# Mutating a helical minibinder against a Bacteroidota outer membrane barrel

The binder covers a largely hydrophobic stretch of beta strands on the target, along with neighbouring loops and a helical segment. The target is an outer membrane protein beta-barrel domain-containing protein from Bacteroidota, and the binder is an 88-residue minibinder with three helices.

Target sequence: MKLLPLFFLLILPGWVWAQTVPPEGVNGLASVKRIDQTVDLGVSTNGEFTTFALSINRLHGLWQSKRFRVGYGLRFSSAFGTNTNYRTAPASLVKGPGGESALGLFVKNIEANIDTLRLPKTQANSLNVSLNLEYAISHRVDVGFNIDLIGLTFGPNQSGTFLANSPVRSPLSGTVQDAKLTAFNVLLGDQSDRGSLNSEGYVRYRFSDRVSLRGGIRFIVHEYTTQRKLTFENDRFRASNANGLLAVAYHF

Starting binder sequence: GEEEEEEEERRRRALRALANIMLAMLKAILPLIGDDDDGDSLEEYMERAFEKAANSDLASVIKAFNKMMLKLVALILKKEAKEEEEEE

The predicted pose of the binder on its target:
Amino acid sequence: MKLLPLFFLLILPGWVWAQTVPPEGVNGLASVKRIDQTVDLGVSTNGEFTTFALSINRLHGLWQSKRFRVGYGLRFSSAFGTNTNYRTAPASLVKGPGGESALGLFVKNIEANIDTLRLPKTQANSLNVSLNLEYAISHRVDVGFNIDLIGLTFGPNQSGTFLANSPVRSPLSGTVQDAKLTAFNVLLGDQSDRGSLNSEGYVRYRFSDRVSLRGGIRFIVHEYTTQRKLTFENDRFRASNANGLLAVAYHF
Amino acid sequence: GEEEEEEEERRRRALRALANIMLAMLKAILPLIGDDDDGDSLEEYMERAFEKAANSDLASVIKAFNKMMLKLVALILKKEAKEEEEEE
Repeated sequence: MKLLPLFFLLILPGWVWAQTVPPEGVNGLASVKRIDQTVDLGVSTNGEFTTFALSINRLHGLWQSKRFRVGYGLRFSSAFGTNTNYRTAPASLVKGPGGESALGLFVKNIEANIDTLRLPKTQANSLNVSLNLEYAISHRVDVGFNIDLIGLTFGPNQSGTFLANSPVRSPLSGTVQDAKLTAFNVLLGDQSDRGSLNSEGYVRYRFSDRVSLRGGIRFIVHEYTTQRKLTFENDRFRASNANGLLAVAYHF
Repeated sequence: GEEEEEEEERRRRALRALANIMLAMLKAILPLIGDDDDGDSLEEYMERAFEKAANSDLASVIKAFNKMMLKLVALILKKEAKEEEEEE
């Protein structure tokens, strides 16, 4: 998919400019708040994989009602996992040549090409820019989504067991392999994503103009690159988790 | 073995449940954007995408969710731009 990078390049600069130039005019009374800014601290878990995240977000109300808000966030996440299976990452291997197209979601997995890297422990820290969407159901309740677009991931190297599932023979199956976190995160779309990227679907309850609580689901995509090229010359392995999310936010 | 088959069936049920929840949430939000022909097409696309993902793996469900979210943002931004042009 080529639209997301273009969308990011064309929309972000203009959106940032619009956020920094407050309206004036007769409506110099634009005292009606169009901007919602938060510092947010969240935790998510599924029992085996746990994340903590700290973010700063700025959302702008759209249309006259300001019920829809769109904006960006900067999110630092720290993730901890045990006994996590990482699977072959490149879409060209998982889905074949058609998997990199816009219709890749509908292409069936080629299970024979999907190998496993089993990591006993994982620890990853990421700093990502996110795209945020929120809708105000009422004065106190919002629903929202966010998705990481681009960023960096770092943390300790890990070792795990490589398990080949390819019909192409692999002499490395059953061996211990060293891996490092894939450092560069980018949401490219069309099954071409790279690195560690999170997204959330949530409900927000506002206790006051300053304090709110979020609950929902966090999706975590997490990627390691092995030191050695393995089956199909692949060194990228990815794990996905769906976690329960609970967070608190301060609005300023 | 039999234990492995039961674990795989539980995984598939959980995955399908997650996909259904995500699809239901997205379908509930879509009318709030003020749908037109683009919205009807997106709803069909959502249904197809999550059906395929639920019969595959968790990574596919997450990719479907992420792609649908991006499409919703695009629709919202398109509608805002159109309304600004029609303010006259």

All structures and outcomes here are computed predictions, and none has been verified by measurement. Each design mutates the incumbent, meaning the best binder so far, and is compared with it.

## M to F at position 22, I to V at position 33

Assuming the binder acquires F22 and V33, the complex is predicted to be far less stable. In the incumbent's first helix, M22 rests against target F219 and I33 against target F68. The variant has no reliable placement, so neither the rigid ring at 22 nor the shorter chain at 33 can be singled out. Both are dropped.

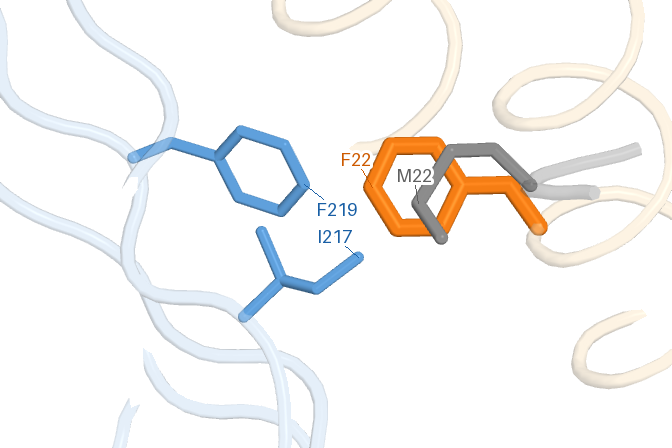
M to F at binder position 22, with the old side chain gray, the new one orange and target I217 and F219 blue. The close-ups each come from a single predicted structure, whose polar contacts are dashed; the text follows the consensus of the predictions, so the two can differ.

## A to P at position 64, L to A at position 70

The P64 and A70 variant is expected to bind far less tightly than the incumbent. In the third helix, binder A64 grazes target L105 and L70 lies against target I147. Proline tends to break helices and alanine removes most of leucine's packing surface, so either could explain why no convincing complex emerges.

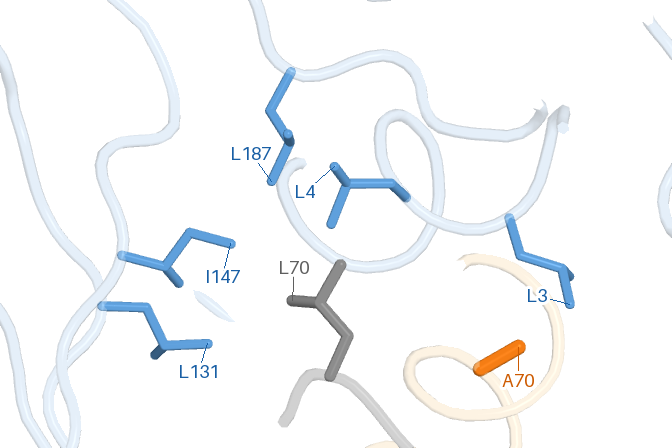
L to A at binder position 70, overlaid on the incumbent's pose near target L131, I147 and L187.

## Y to F at position 45, E to D at position 83

The mutant with F45 and D83 is classed, by prediction, as strongly affinity-reducing. Binder F45, in the second helix, keeps tyrosine's contact with target F106, while D83 loses glutamate's light touch on target W63. The binder shifts: its L70 gains target F145, its L77 gains target F68 and V70, and its E80 leaves target L62. Even conservative mutations can move a whole interface.

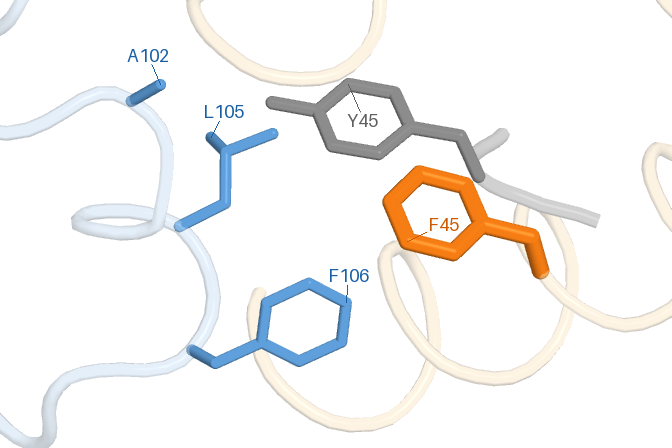
Y to F at binder position 45, beside target A102, L105 and F106.

## I to L at position 29, L to F at position 70

Predicted binding, given L29 and F70, drops steeply. Binder I29, in the first helix, has no lasting target contact, whereas L70 meets target I147. An aromatic ring may fit poorly there, but the variant's placement is too uncertain to tell.

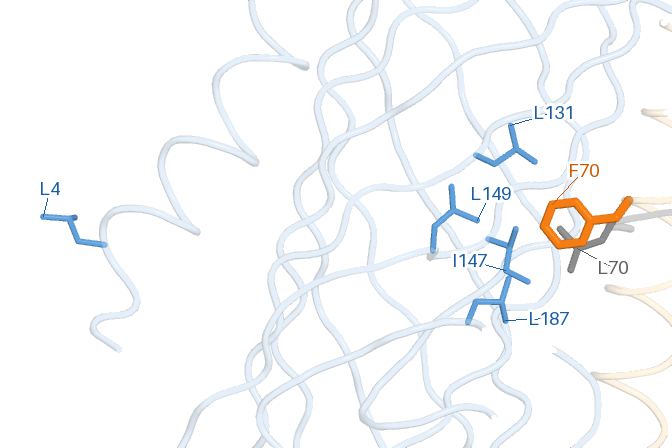
L to F at binder position 70, among target L131, I147, L149 and L187.

## M to S at position 25, L to E at position 32

If the binder takes on S25 and E32, the modelled complex becomes much less stable. Binder L32 sits against target F68 and Y135, while M25 has no consistent target partner. Two hydrophobic side chains on the first helix turn polar together, and without a dependable pose their effects cannot be separated.

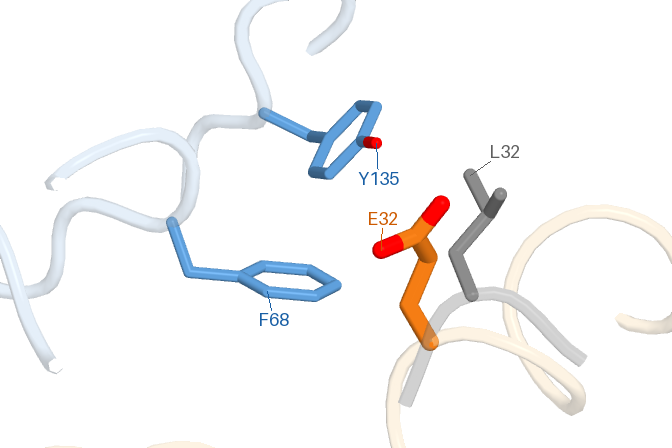
L to E at binder position 32, overlaid on the incumbent's pose beside target F68 and Y135.

## K to Y at position 52, L to M at position 58

The Y52 and M58 variant is predicted to hold the target much more loosely than the incumbent. Binder K52 lies along target F106, and L58, at the start of the third helix, covers target S240, N241 and A242. The bulkier tyrosine or the unbranched methionine may upset that fit, although no clear pose shows how.

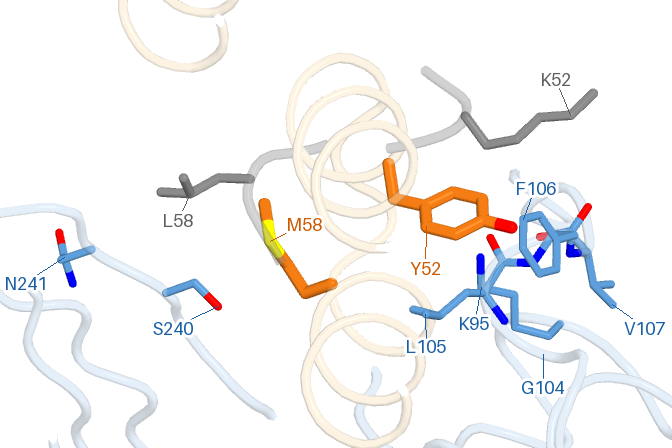
K to Y at binder position 52 and L to M at position 58, overlaid on the incumbent's pose near target F106, S240 and N241.

## S to Y at position 56, D to Q at position 57

The computed classification for Y56 with Q57 is strongly affinity-reducing. Binder S56 and D57, where the second helix runs into a loop, both hydrogen-bond to target N109. Short polar side chains plausibly suit this turn better than the larger replacements, which leave the binder without a settled position.

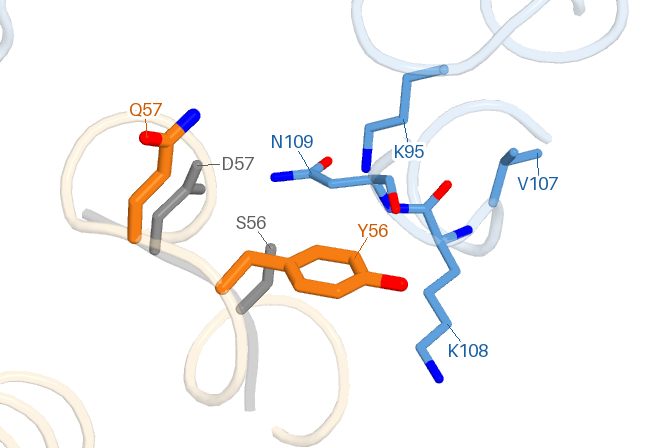
S to Y at binder position 56 and D to Q at position 57, overlaid on the incumbent's pose near target K108 and N109.

## L to V at position 18, I to M at position 29

Modelled binding, given V18 and M29, falls sharply. Binder L18 brushes target I217 and A242, a touch that valine loses, and position 29 has no stable target contact before or after. The hydrogen bond from binder S56 to target N109 also disappears. These small changes do not explain so large a loss.

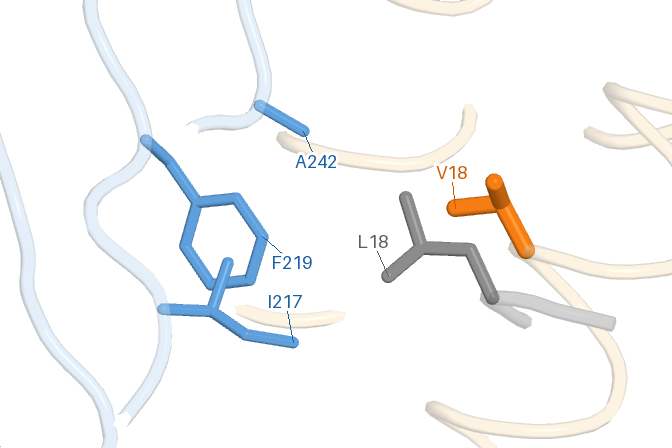
L to V at binder position 18, near target I217, F219 and A242.

## F to W at position 65, L to Q at position 70

Should the binder acquire W65 and Q70, the complex is expected to be far less stable. Binder F65 meets the rings of target F145 and F219, and L70 meets target I147. No trustworthy pose results, perhaps because tryptophan is too large or glutamine too polar for these hydrophobic strands.

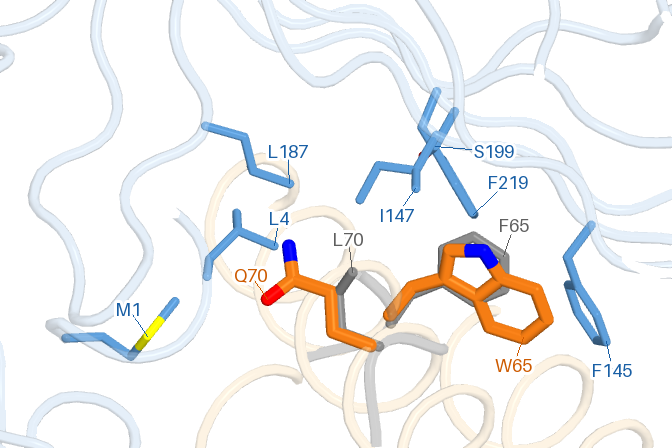
F to W at binder position 65 and L to Q at position 70, overlaid on the incumbent's pose near target F145, I147 and F219.

## K to L at position 63, L to F at position 70

The L63 and F70 variant is modelled as binding far more weakly than the incumbent. Binder K63 leans on target Q191 and forms a hydrogen bond that leucine's side chain cannot make. Phenylalanine again replaces the leucine facing target I147, and again the binder cannot be placed reliably, which casts suspicion on F70 without isolating it.

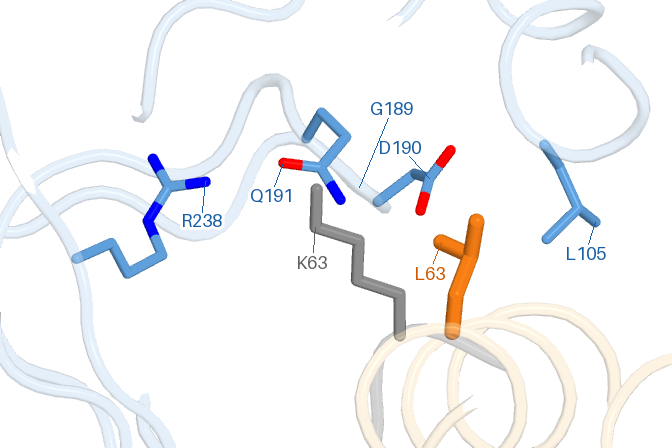
K to L at binder position 63, near target D190, Q191 and R238.

## L to D at position 70, L to A at position 77

The mutant with D70 and A77 is predicted to be strongly affinity-reducing. Binder L77 has no regular target contact, but D70 puts a charge where leucine meets target I147. The cost of burying a carboxylate may explain the lack of a credible pose. The starting binder remains the incumbent.

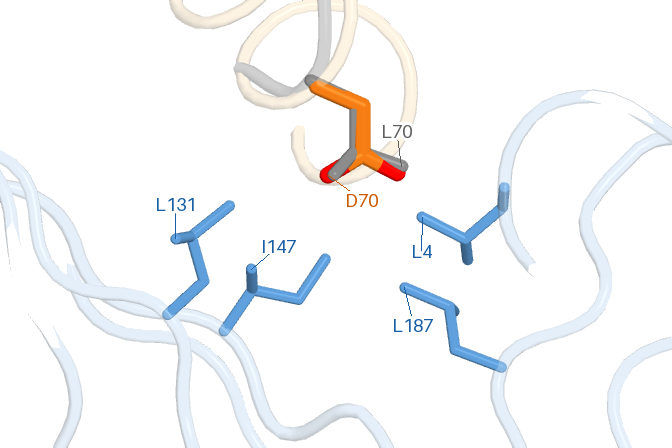
L to D at binder position 70, overlaid on the incumbent's pose near target L131, I147 and L187.

## L to F at position 26, E to H at position 80

Predicted binding, given F26 and H80, rises. Binder position 26 has no persistent target contact with either side chain, and H80 rests on target L62 and W63 as glutamate does.

The gains lie elsewhere: binder M25, I29 and I62 now reach target F145, F68 and V221, respectively. Hydrogen bonds are lost from binder S56 to target N109 and from binder K67 to the backbone of target A102. The pair may seat the helices better on the strands, though neither mutation can take sole credit. Both carry forward in the new incumbent.

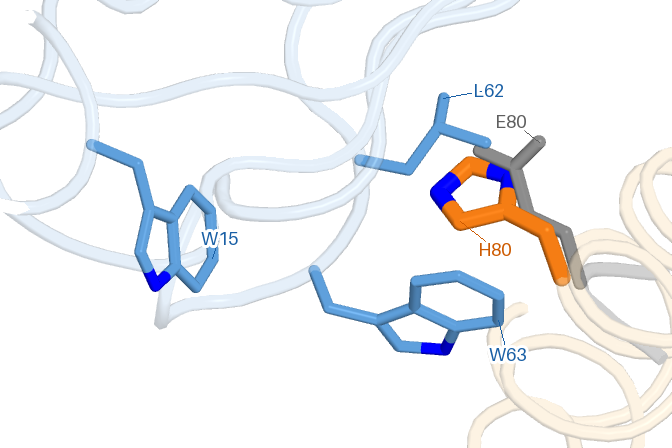
E to H at binder position 80, beside target W15, L62 and W63.

## L to E at position 32, A to D at position 59

Assuming the binder gains E32 and D59, the complex is predicted to be more stable. Binder E32 keeps leucine's packing against target F68 and Y135 and adds a hydrogen bond to Y135. Where binder A59 only skims target S240, D59 hydrogen-bonds to it and forms a salt bridge with target R238.

Binder M22 also gains target I217, and M25 gains target G201 and Y202. In exchange, binder K63 and K67 lose salt bridges to target D193 and D190, and binder M68 leaves target F145.

E32 fares badly alongside S25 in the starting binder, so its companion mutation or the background appears to matter. Here each acid finds a polar partner, and both join the incumbent.

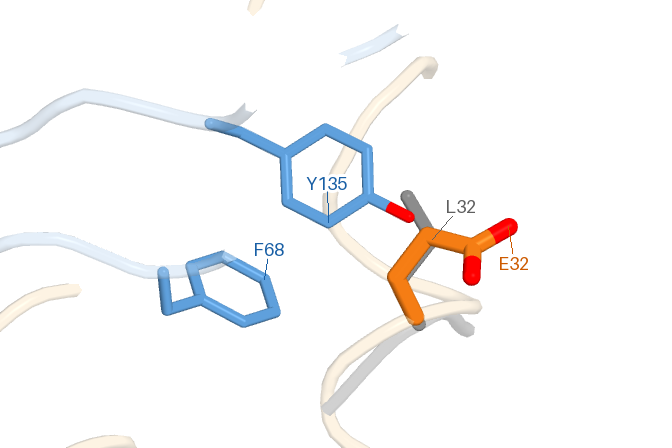
L to E at binder position 32, beside target F68 and Y135.

## I to L at position 29, K to R at position 63

The L29 and R63 variant is expected to bind less tightly than the incumbent. Binder L29 keeps isoleucine's contacts with target F68, Y135 and F145 and adds target W15. Binder R63 retains lysine's hold on target Q191, adds a hydrogen bond to that side chain and forms a salt bridge with target D193, while staying near the like-charged target R238.

However, binder L18 and M22 both lose target I217, and binder M25 loses target G201. Looser packing along the first helix may outweigh the new bonds, and neither mutation is kept.

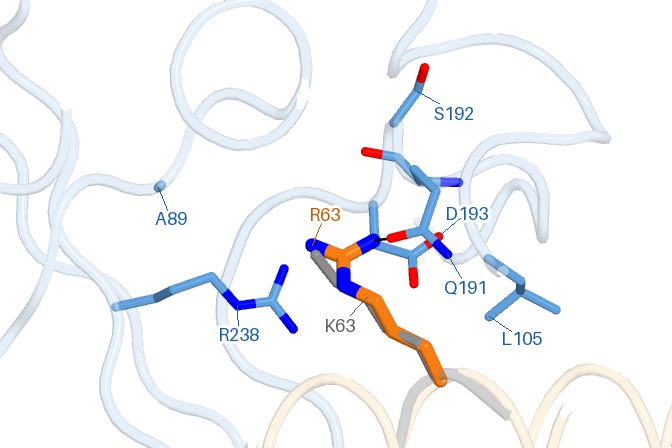
K to R at binder position 63, near target Q191, D193 and R238.

## I to S at position 21, K to R at position 63

The mutant with S21 and R63 is computed to be roughly affinity-neutral. Binder position 21 makes no sustained target contact either way, and R63 gains the same bonds to target Q191 and D193 as in the previous design. This suggests that arginine's extra bonds bring little and that L29 lies behind the previous loss, though S21 could have an effect of its own. The incumbent stays.

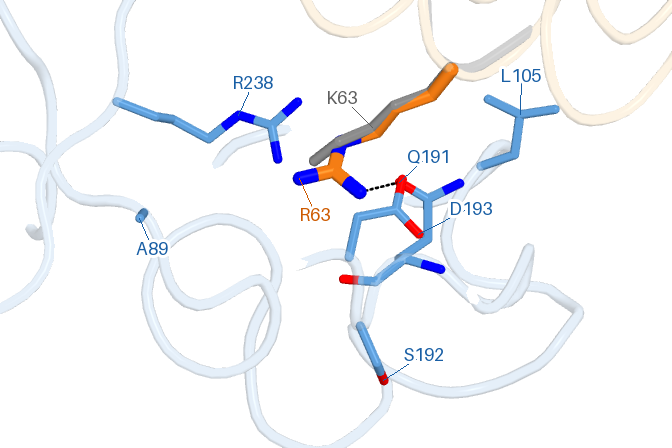
K to R at binder position 63, with target Q191, S192, D193 and R238.

## F to W at position 26, F to V at position 65

Computed binding, given W26 and V65, drops heavily. In this incumbent, binder F26 touches target F145, and F65 spans target F145, I147, S199, E200, G201 and F219. W26 has no firm target contact, and V65 retains only target F219.

Binder M22, I29 and K63 also lose target I217, F145 and the Q191 backbone, respectively, although binder K67 regains its salt bridge to target D190. Valine probably leaves a hollow in the middle of the interface, and tryptophan may add to the damage. Both are dropped.

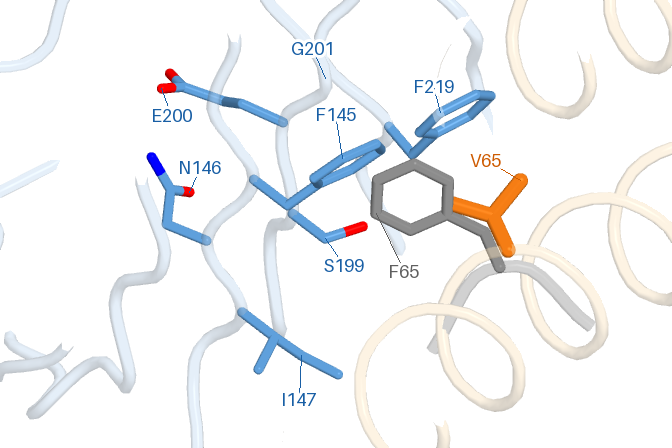
F to V at binder position 65, among target F145, I147, S199, G201 and F219.

## The final design and what the target favors

The best design carries L to F at position 26, L to E at position 32, A to D at position 59 and E to H at position 80. It is predicted to bind far better than the start, with a confidently modelled interface.

Final binder sequence: GEEEEEEEERRRRALRALANIMLAMFKAILPEIGDDDDGDSLEEYMERAFEKAANSDLDSVIKAFNKMMLKLVALILKKHAKEEEEEE

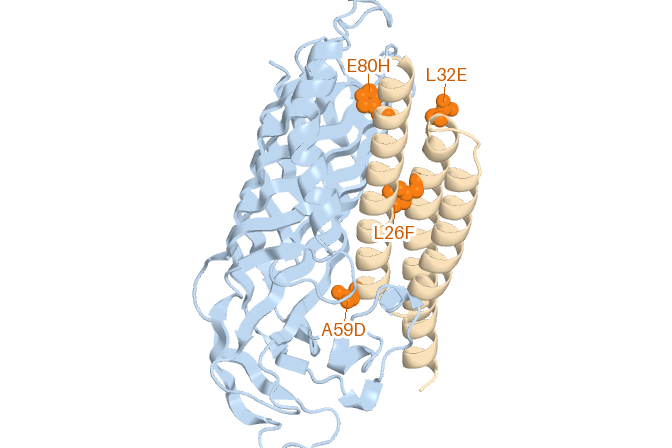
The whole final complex, with the target pale blue, the binder pale orange and side chains that differ from the start as orange spheres.

Since every design changes two residues, preferences at single positions are inferences. The predictions favor a hydrophobic centre over target F145, I147 and F219, built on binder F65 and L70 with L58, I62 and M69 around them. Binder L18, M22, M25, F26 and I29 extend that surface along the first helix, while V73 and I76 cover target L133.

Around this centre, they favor polar side chains with specific partners: binder D59 for target R238 and S240, E32 for target Y135, D57 for target N109, N66 for target S199, and lysine or arginine at 63 for target Q191. Binder Y45 and K52 lie against target F106, and H80 against target L62 and W63.

The predictions disfavor every pairing that makes binder L70 smaller, aromatic, polar or charged, or that enlarges or shrinks F65. They also argue against proline within the third helix, larger side chains at binder positions 56 and 57, and polar bonds gained at the expense of first-helix packing.